# Side-chain replacements in an antibody against a bacterial nucleotidyltransferase domain protein

The target was a bacterial protein containing a nucleotidyltransferase domain, and the sequence used may represent only one domain of it. The binding site combined helical surface with neighbouring strands and loops, and the binder was an antibody Fv.

Target sequence: MSHKKDEIISLLKDFFQVRGDSYQIDMAFLYGSQAGGYPRGDSDVDVAVLFLPNQENEDVIFKRVTEISLSLSGILGKDVNLLVLDRDFKRPMLQYNAIVLGIPVFIRGFDSYIGLYLEALYQMEDFSLFGIEWQLTISERRLKGDFNG

Starting heavy and light chains: VH: QVHLVQSGSELKKPGASVKVSCKASGYTLKYSSIKWVRQAPGQGLEWMGWIMAVSGDSAYAQGFTGRFVFSLDTSVDTAFLEISSLKTEDTGIYYCATSLLHFNREIGIATITPDVWGRGTLVTVSS VL: QSVLTQPPSASGTPGQSVNISCSGSSSNIGFSDVYWYQQLPGTAPKLLIYRDNERPSGVPDRFSGSKSDTSASLAISGLRSEDEADYYCATLDIKLGIWLFGGGTKLTVL

All structures and outcomes here were model predictions, and none was tested experimentally. Residues are numbered sequentially along each chain, not by an antibody scheme. Each design made one replacement in the reference, meaning the best design up to that point, and was compared with it.

Design 1. Upon introducing glutamine in place of light-chain Phe31, the complex was predicted to form far less readily. In the reference, this CDR-L1 residue lay against the target's Lys4, Glu7, Ile8, Leu11 and Leu76, and made a backbone hydrogen bond to Lys78. The variant could not be placed reliably on the target, so its contacts were unknown. A flexible, polar amide was probably a poor substitute for a flat ring on this partly hydrophobic patch, and the phenylalanine stayed.

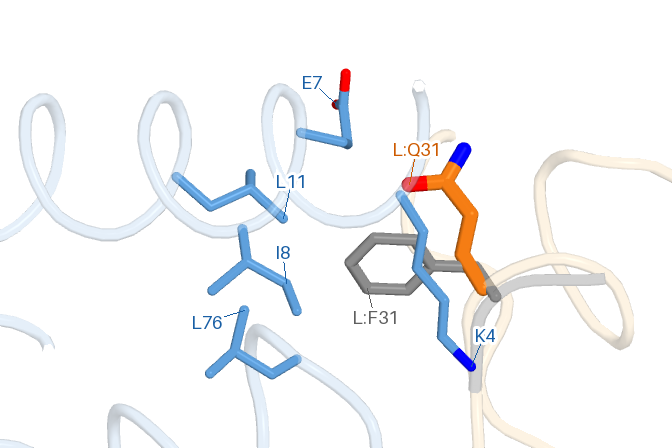
Glutamine in place of light-chain Phe31, laid onto the reference pose near target Lys4, Glu7, Ile8, Leu11 and Leu76, with the old side chain gray, the new one orange and target residues blue. These views use one predicted model apiece and draw its polar contacts as dashes; some don't hold up in repeat predictions, and the text doesn't count them.

Design 2. With tyrosine in place of heavy-chain Ser32, the predicted interaction was undermined. The serine, in CDR-H1, only grazed the target's Leu70, and the much larger tyrosine did no more. The contacts did not explain the loss, though the extra bulk may have been awkward for the loop. Serine was retained.

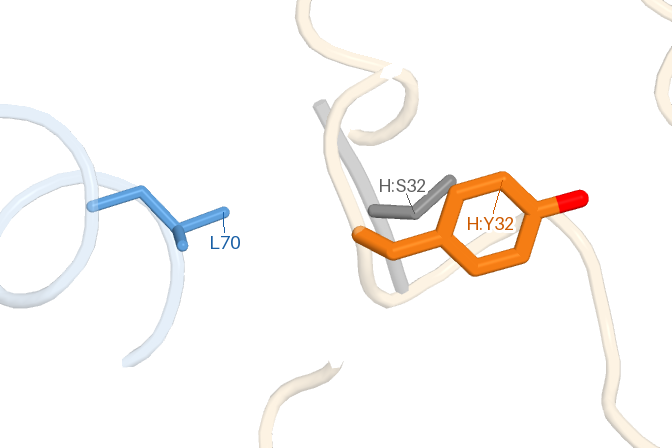
Tyrosine in place of heavy-chain Ser32, shown with target Leu70.

Design 3. The grip of the variant with isoleucine in place of heavy-chain Met52 was predicted to tighten. The methionine, in CDR-H2, had touched the target's Glu67 and Leu70, whereas isoleucine touched Leu70 and Ser71. Heavy-chain Ser33 also came against Leu70, while light-chain Phe31 lost its backbone hydrogen bond to target Lys78. A shorter, stiffer hydrophobic side chain may have let the heavy chain settle more closely around the target's leucine. This design became the reference.

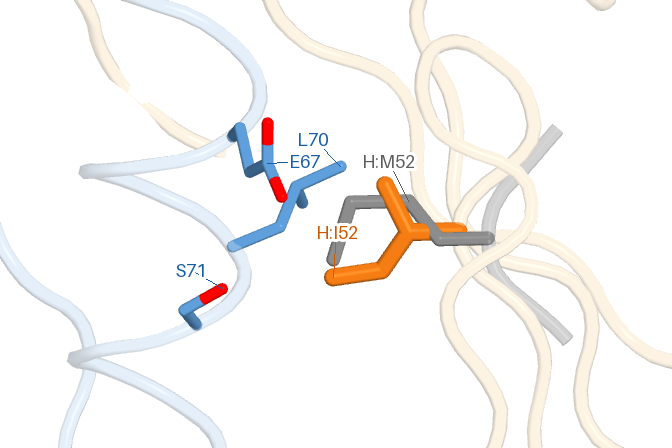
Isoleucine in place of heavy-chain Met52, shown with target Glu67, Leu70 and Ser71.

Design 4. Upon putting valine in place of light-chain Phe31, the modelled complex formed far less readily. The phenylalanine had covered the same target patch as before, its backbone hydrogen bond now going to Lys4. With valine, no dependable binding arrangement emerged. Since valine is nonpolar, the result suggested that the ring's size and shape mattered as well as its hydrophobicity. The reference was unchanged.

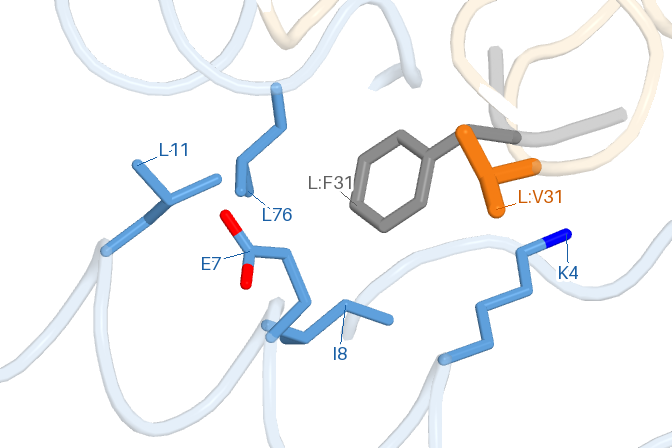
Valine in place of light-chain Phe31, laid onto the reference pose near target Lys4, Glu7, Ile8, Leu11 and Leu76.

Design 5. With isoleucine in place of heavy-chain Lys30, the computed interaction was reinforced. This CDR-H1 replacement gave up a salt bridge to the target's Asp59 and left only a glancing contact with Thr66. Elsewhere, heavy-chain Ile109 gained a contact with target Leu94. Exposed salt bridges often contribute little because water competes for both charges, so the new hydrophobic contact may have outweighed the loss. The isoleucine was carried forward.

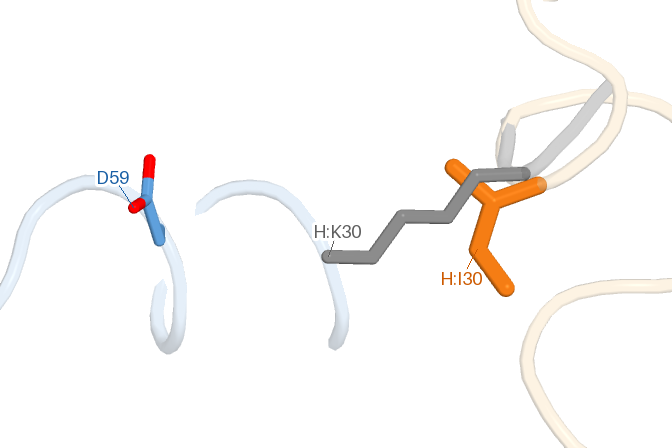
Isoleucine in place of heavy-chain Lys30, shown with target Asp59.

Design 6. The grip of the variant with leucine in place of heavy-chain Ala110 was predicted to loosen greatly. The alanine, in CDR-H3, formed a backbone-to-backbone hydrogen bond with Leu82 in a target strand. The leucine variant had no trustworthy pose. Such backbone pairing requires a close approach, which a larger side chain could plausibly have hindered. Alanine was kept.

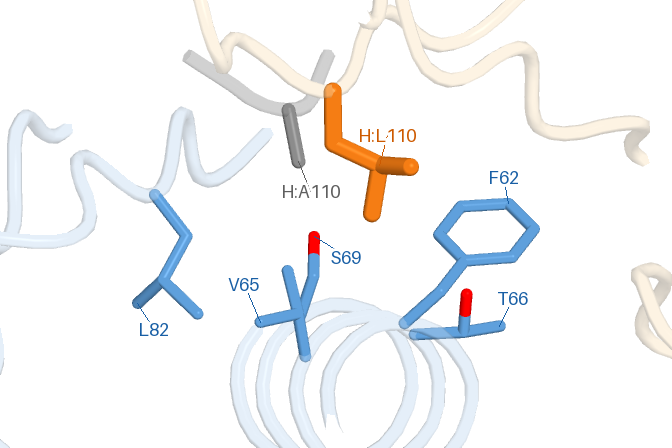
Leucine in place of heavy-chain Ala110, shown with target Phe62, Val65, Thr66, Ser69 and Leu82.

Design 7. Upon introducing leucine in place of heavy-chain Ser33, the complex was expected to form far less readily. Both side chains rested against the target's Leu70 from CDR-H1, so the contacts alone did not account for the drop. A leucine pair is chemically reasonable, but there may have been room only for a small residue here. The replacement was discarded.

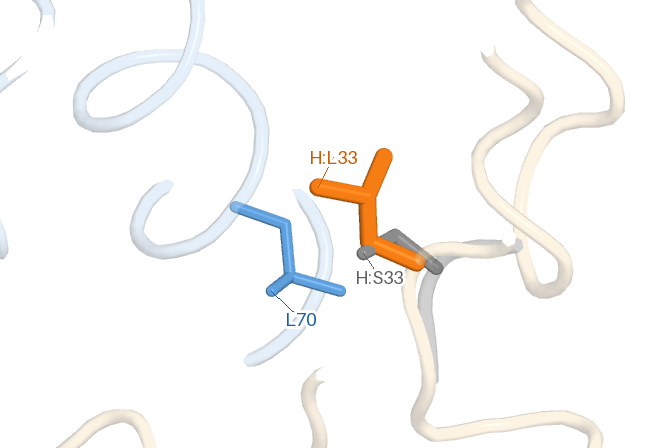
Leucine in place of heavy-chain Ser33, shown with target Leu70.

Design 8. With arginine in place of heavy-chain Ser32, the predicted interaction was severely undermined. The serine had just brushed the target's Thr66 and Leu70, and the arginine variant could not be positioned with confidence. Together with the tyrosine result, this suggested that the position tolerated large side chains poorly, with charge perhaps adding to the cost. Serine again stayed.

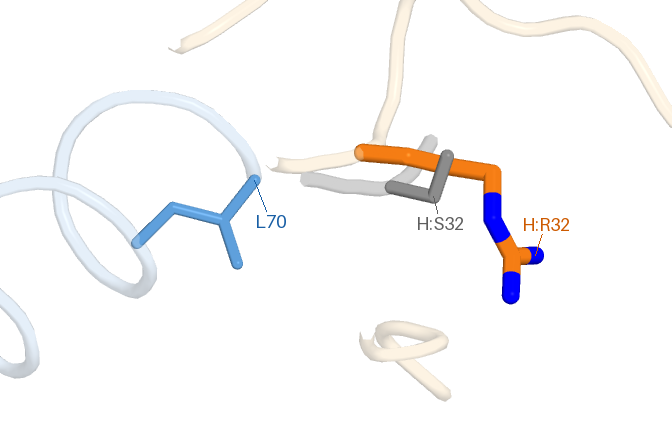
Arginine in place of heavy-chain Ser32, shown with target Leu70.

Design 9. The modelled grip of the variant with glutamate in place of light-chain Leu92 tightened. Both residues touched the target's Gly77 from CDR-L3, and the glutamate formed no salt bridge. Heavy-chain Ile112 lost a contact with target Ser69, and light-chain Ser32 lost its hydrogen bond to the backbone of target Leu76. These changes did not explain the gain, although the position evidently did not need a hydrophobic side chain. This design became the reference.

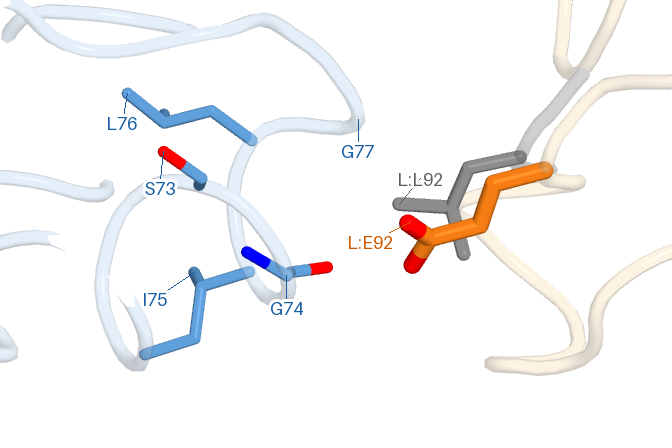
Glutamate in place of light-chain Leu92, shown with target Ser73, Gly74, Ile75, Leu76 and Gly77.

Design 10. Upon putting aspartate in place of heavy-chain Glu106, the complex was predicted to form about as readily. Both residues made a backbone hydrogen bond from CDR-H3 to the target's Arg91. Shortening the side chain while keeping its charge presumably mattered little to a contact made through the main chain. The reference kept its glutamate.

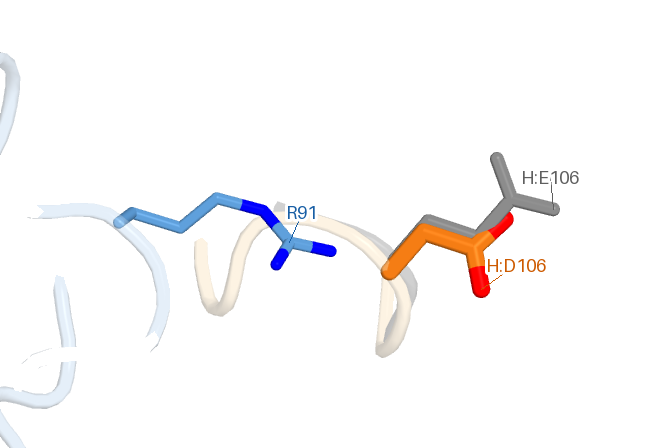
Aspartate in place of heavy-chain Glu106, shown with target Arg91.

Design 11. With methionine in place of heavy-chain Ala110, the computed interaction was strongly undermined. Methionine preserved the backbone hydrogen bond with target Leu82 and added contacts with Phe62 and Val65. Around it, heavy-chain Leu101 moved from target Val65 to Leu70, heavy-chain Ile112 lost Leu70, and heavy-chain Tyr31 lost a hydrogen bond to target Asp59. Light-chain Tyr35 gained one to target Asp79. The longer side chain seemed to fit only by displacing its neighbours, at a cost its new contacts did not repay. It was not adopted.

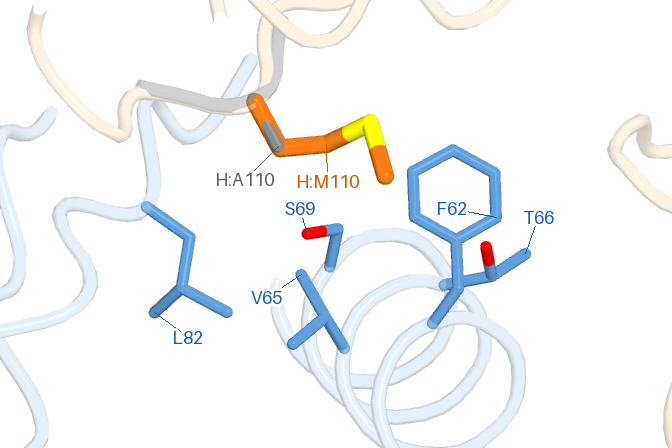
Methionine in place of heavy-chain Ala110, shown with target Phe62, Val65, Thr66, Ser69 and Leu82.

Design 12. The grip of the variant with isoleucine in place of light-chain Phe31 was predicted to loosen sharply. Isoleucine kept the contact with target Glu7 and the backbone hydrogen bond to Lys78, but no longer reached Lys4, Ile8 or Leu76. Light-chain Lys67 came near the like-charged target Lys78, heavy-chain Tyr31 lost its hydrogen bond to target Asp59, and light-chain Tyr35 gained one to target Asp79. Like glutamine and valine, isoleucine apparently could not cover the patch as the ring did. Phenylalanine remained.

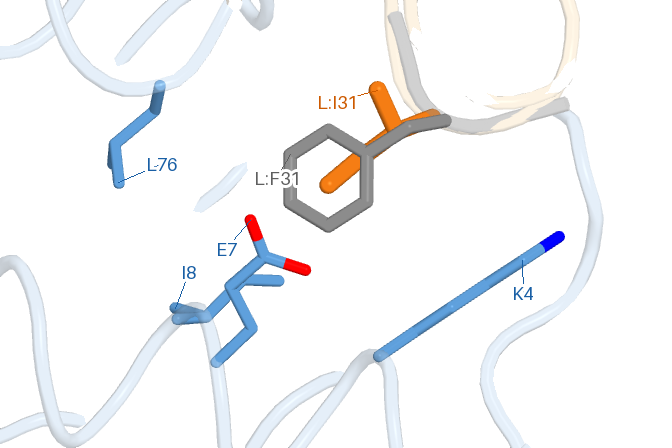
Isoleucine in place of light-chain Phe31, shown with target Lys4, Glu7, Ile8 and Leu76.

Design 13. Upon introducing valine in place of heavy-chain Ala110, the modelled complex formed far less readily. No reliable pose was found, so the fate of the backbone hydrogen bond to target Leu82 was unknown. Valine generally suits strands, yet it fared badly along with leucine and methionine, which pointed to a lack of space. Alanine was retained.

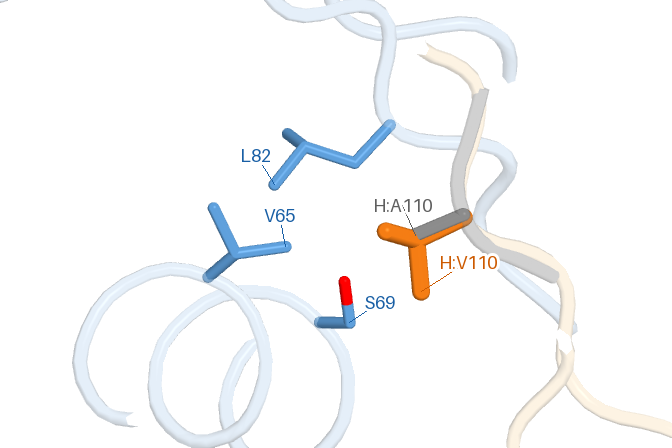
Valine in place of heavy-chain Ala110, shown with target Val65, Ser69 and Leu82.

Design 14. With valine in place of heavy-chain Leu101, the predicted interaction was reinforced. The leucine, in CDR-H3, had lain against the target's Val65 and Thr66, while valine lay against Thr66 and Leu70. The smaller side chain may have fitted the helix more comfortably while joining the hydrophobic cluster around Leu70. The valine was kept.

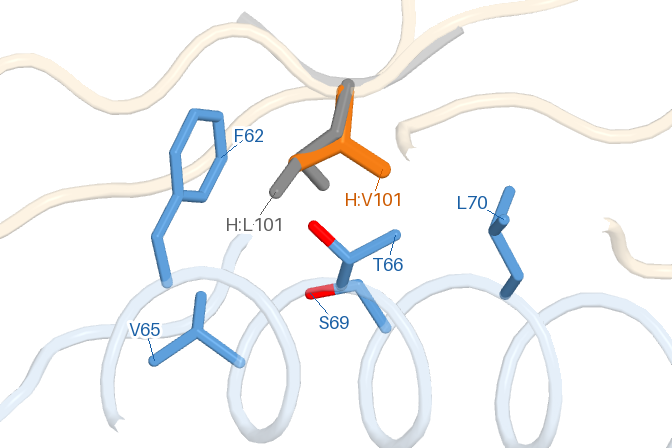
Valine in place of heavy-chain Leu101, shown with target Phe62, Val65, Thr66, Ser69 and Leu70.

Design 14 was the best overall, carrying heavy-chain Ile30, Ile52 and Val101 and light-chain Glu92. It was predicted to bind far better than the starting antibody, with a confidently modelled interface.

Final heavy and light chains: VH: QVHLVQSGSELKKPGASVKVSCKASGYTLIYSSIKWVRQAPGQGLEWMGWIIAVSGDSAYAQGFTGRFVFSLDTSVDTAFLEISSLKTEDTGIYYCATSLVHFNREIGIATITPDVWGRGTLVTVSS VL: QSVLTQPPSASGTPGQSVNISCSGSSSNIGFSDVYWYQQLPGTAPKLLIYRDNERPSGVPDRFSGSKSDTSASLAISGLRSEDEADYYCATEDIKLGIWLFGGGTKLTVL

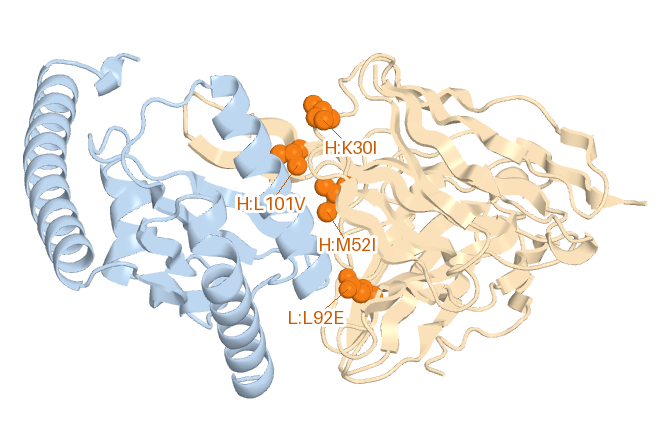
The final complex, with the target pale blue, the binder pale orange and side chains that differ from the start as orange spheres.

The predictions favored a compact hydrophobic fit around the target's Leu70, made by heavy-chain Ile52, Val101 and Ile112 beside a small Ser33. Heavy-chain Tyr31 and Phe103 covered target Phe62, and heavy-chain Gly108 and Ala110 paired with the backbone of target Val84 and Leu82. On the light chain, the predictions favored the aromatic Phe31 against target Lys4, Glu7 and Ile8. Light-chain Asp33 bonded to the backbone of target Gly77, and light-chain Arg51 formed a salt bridge with target Asp79, though neither was varied.

Isoleucine was preferred to lysine at heavy-chain position 30 and glutamate to leucine at light-chain position 92, while either acidic residue served at heavy-chain position 106. The predictions argued against enlarging heavy-chain Ser32, Ser33 or Ala110, and against exchanging the ring of light-chain Phe31 for a smaller aliphatic or polar side chain.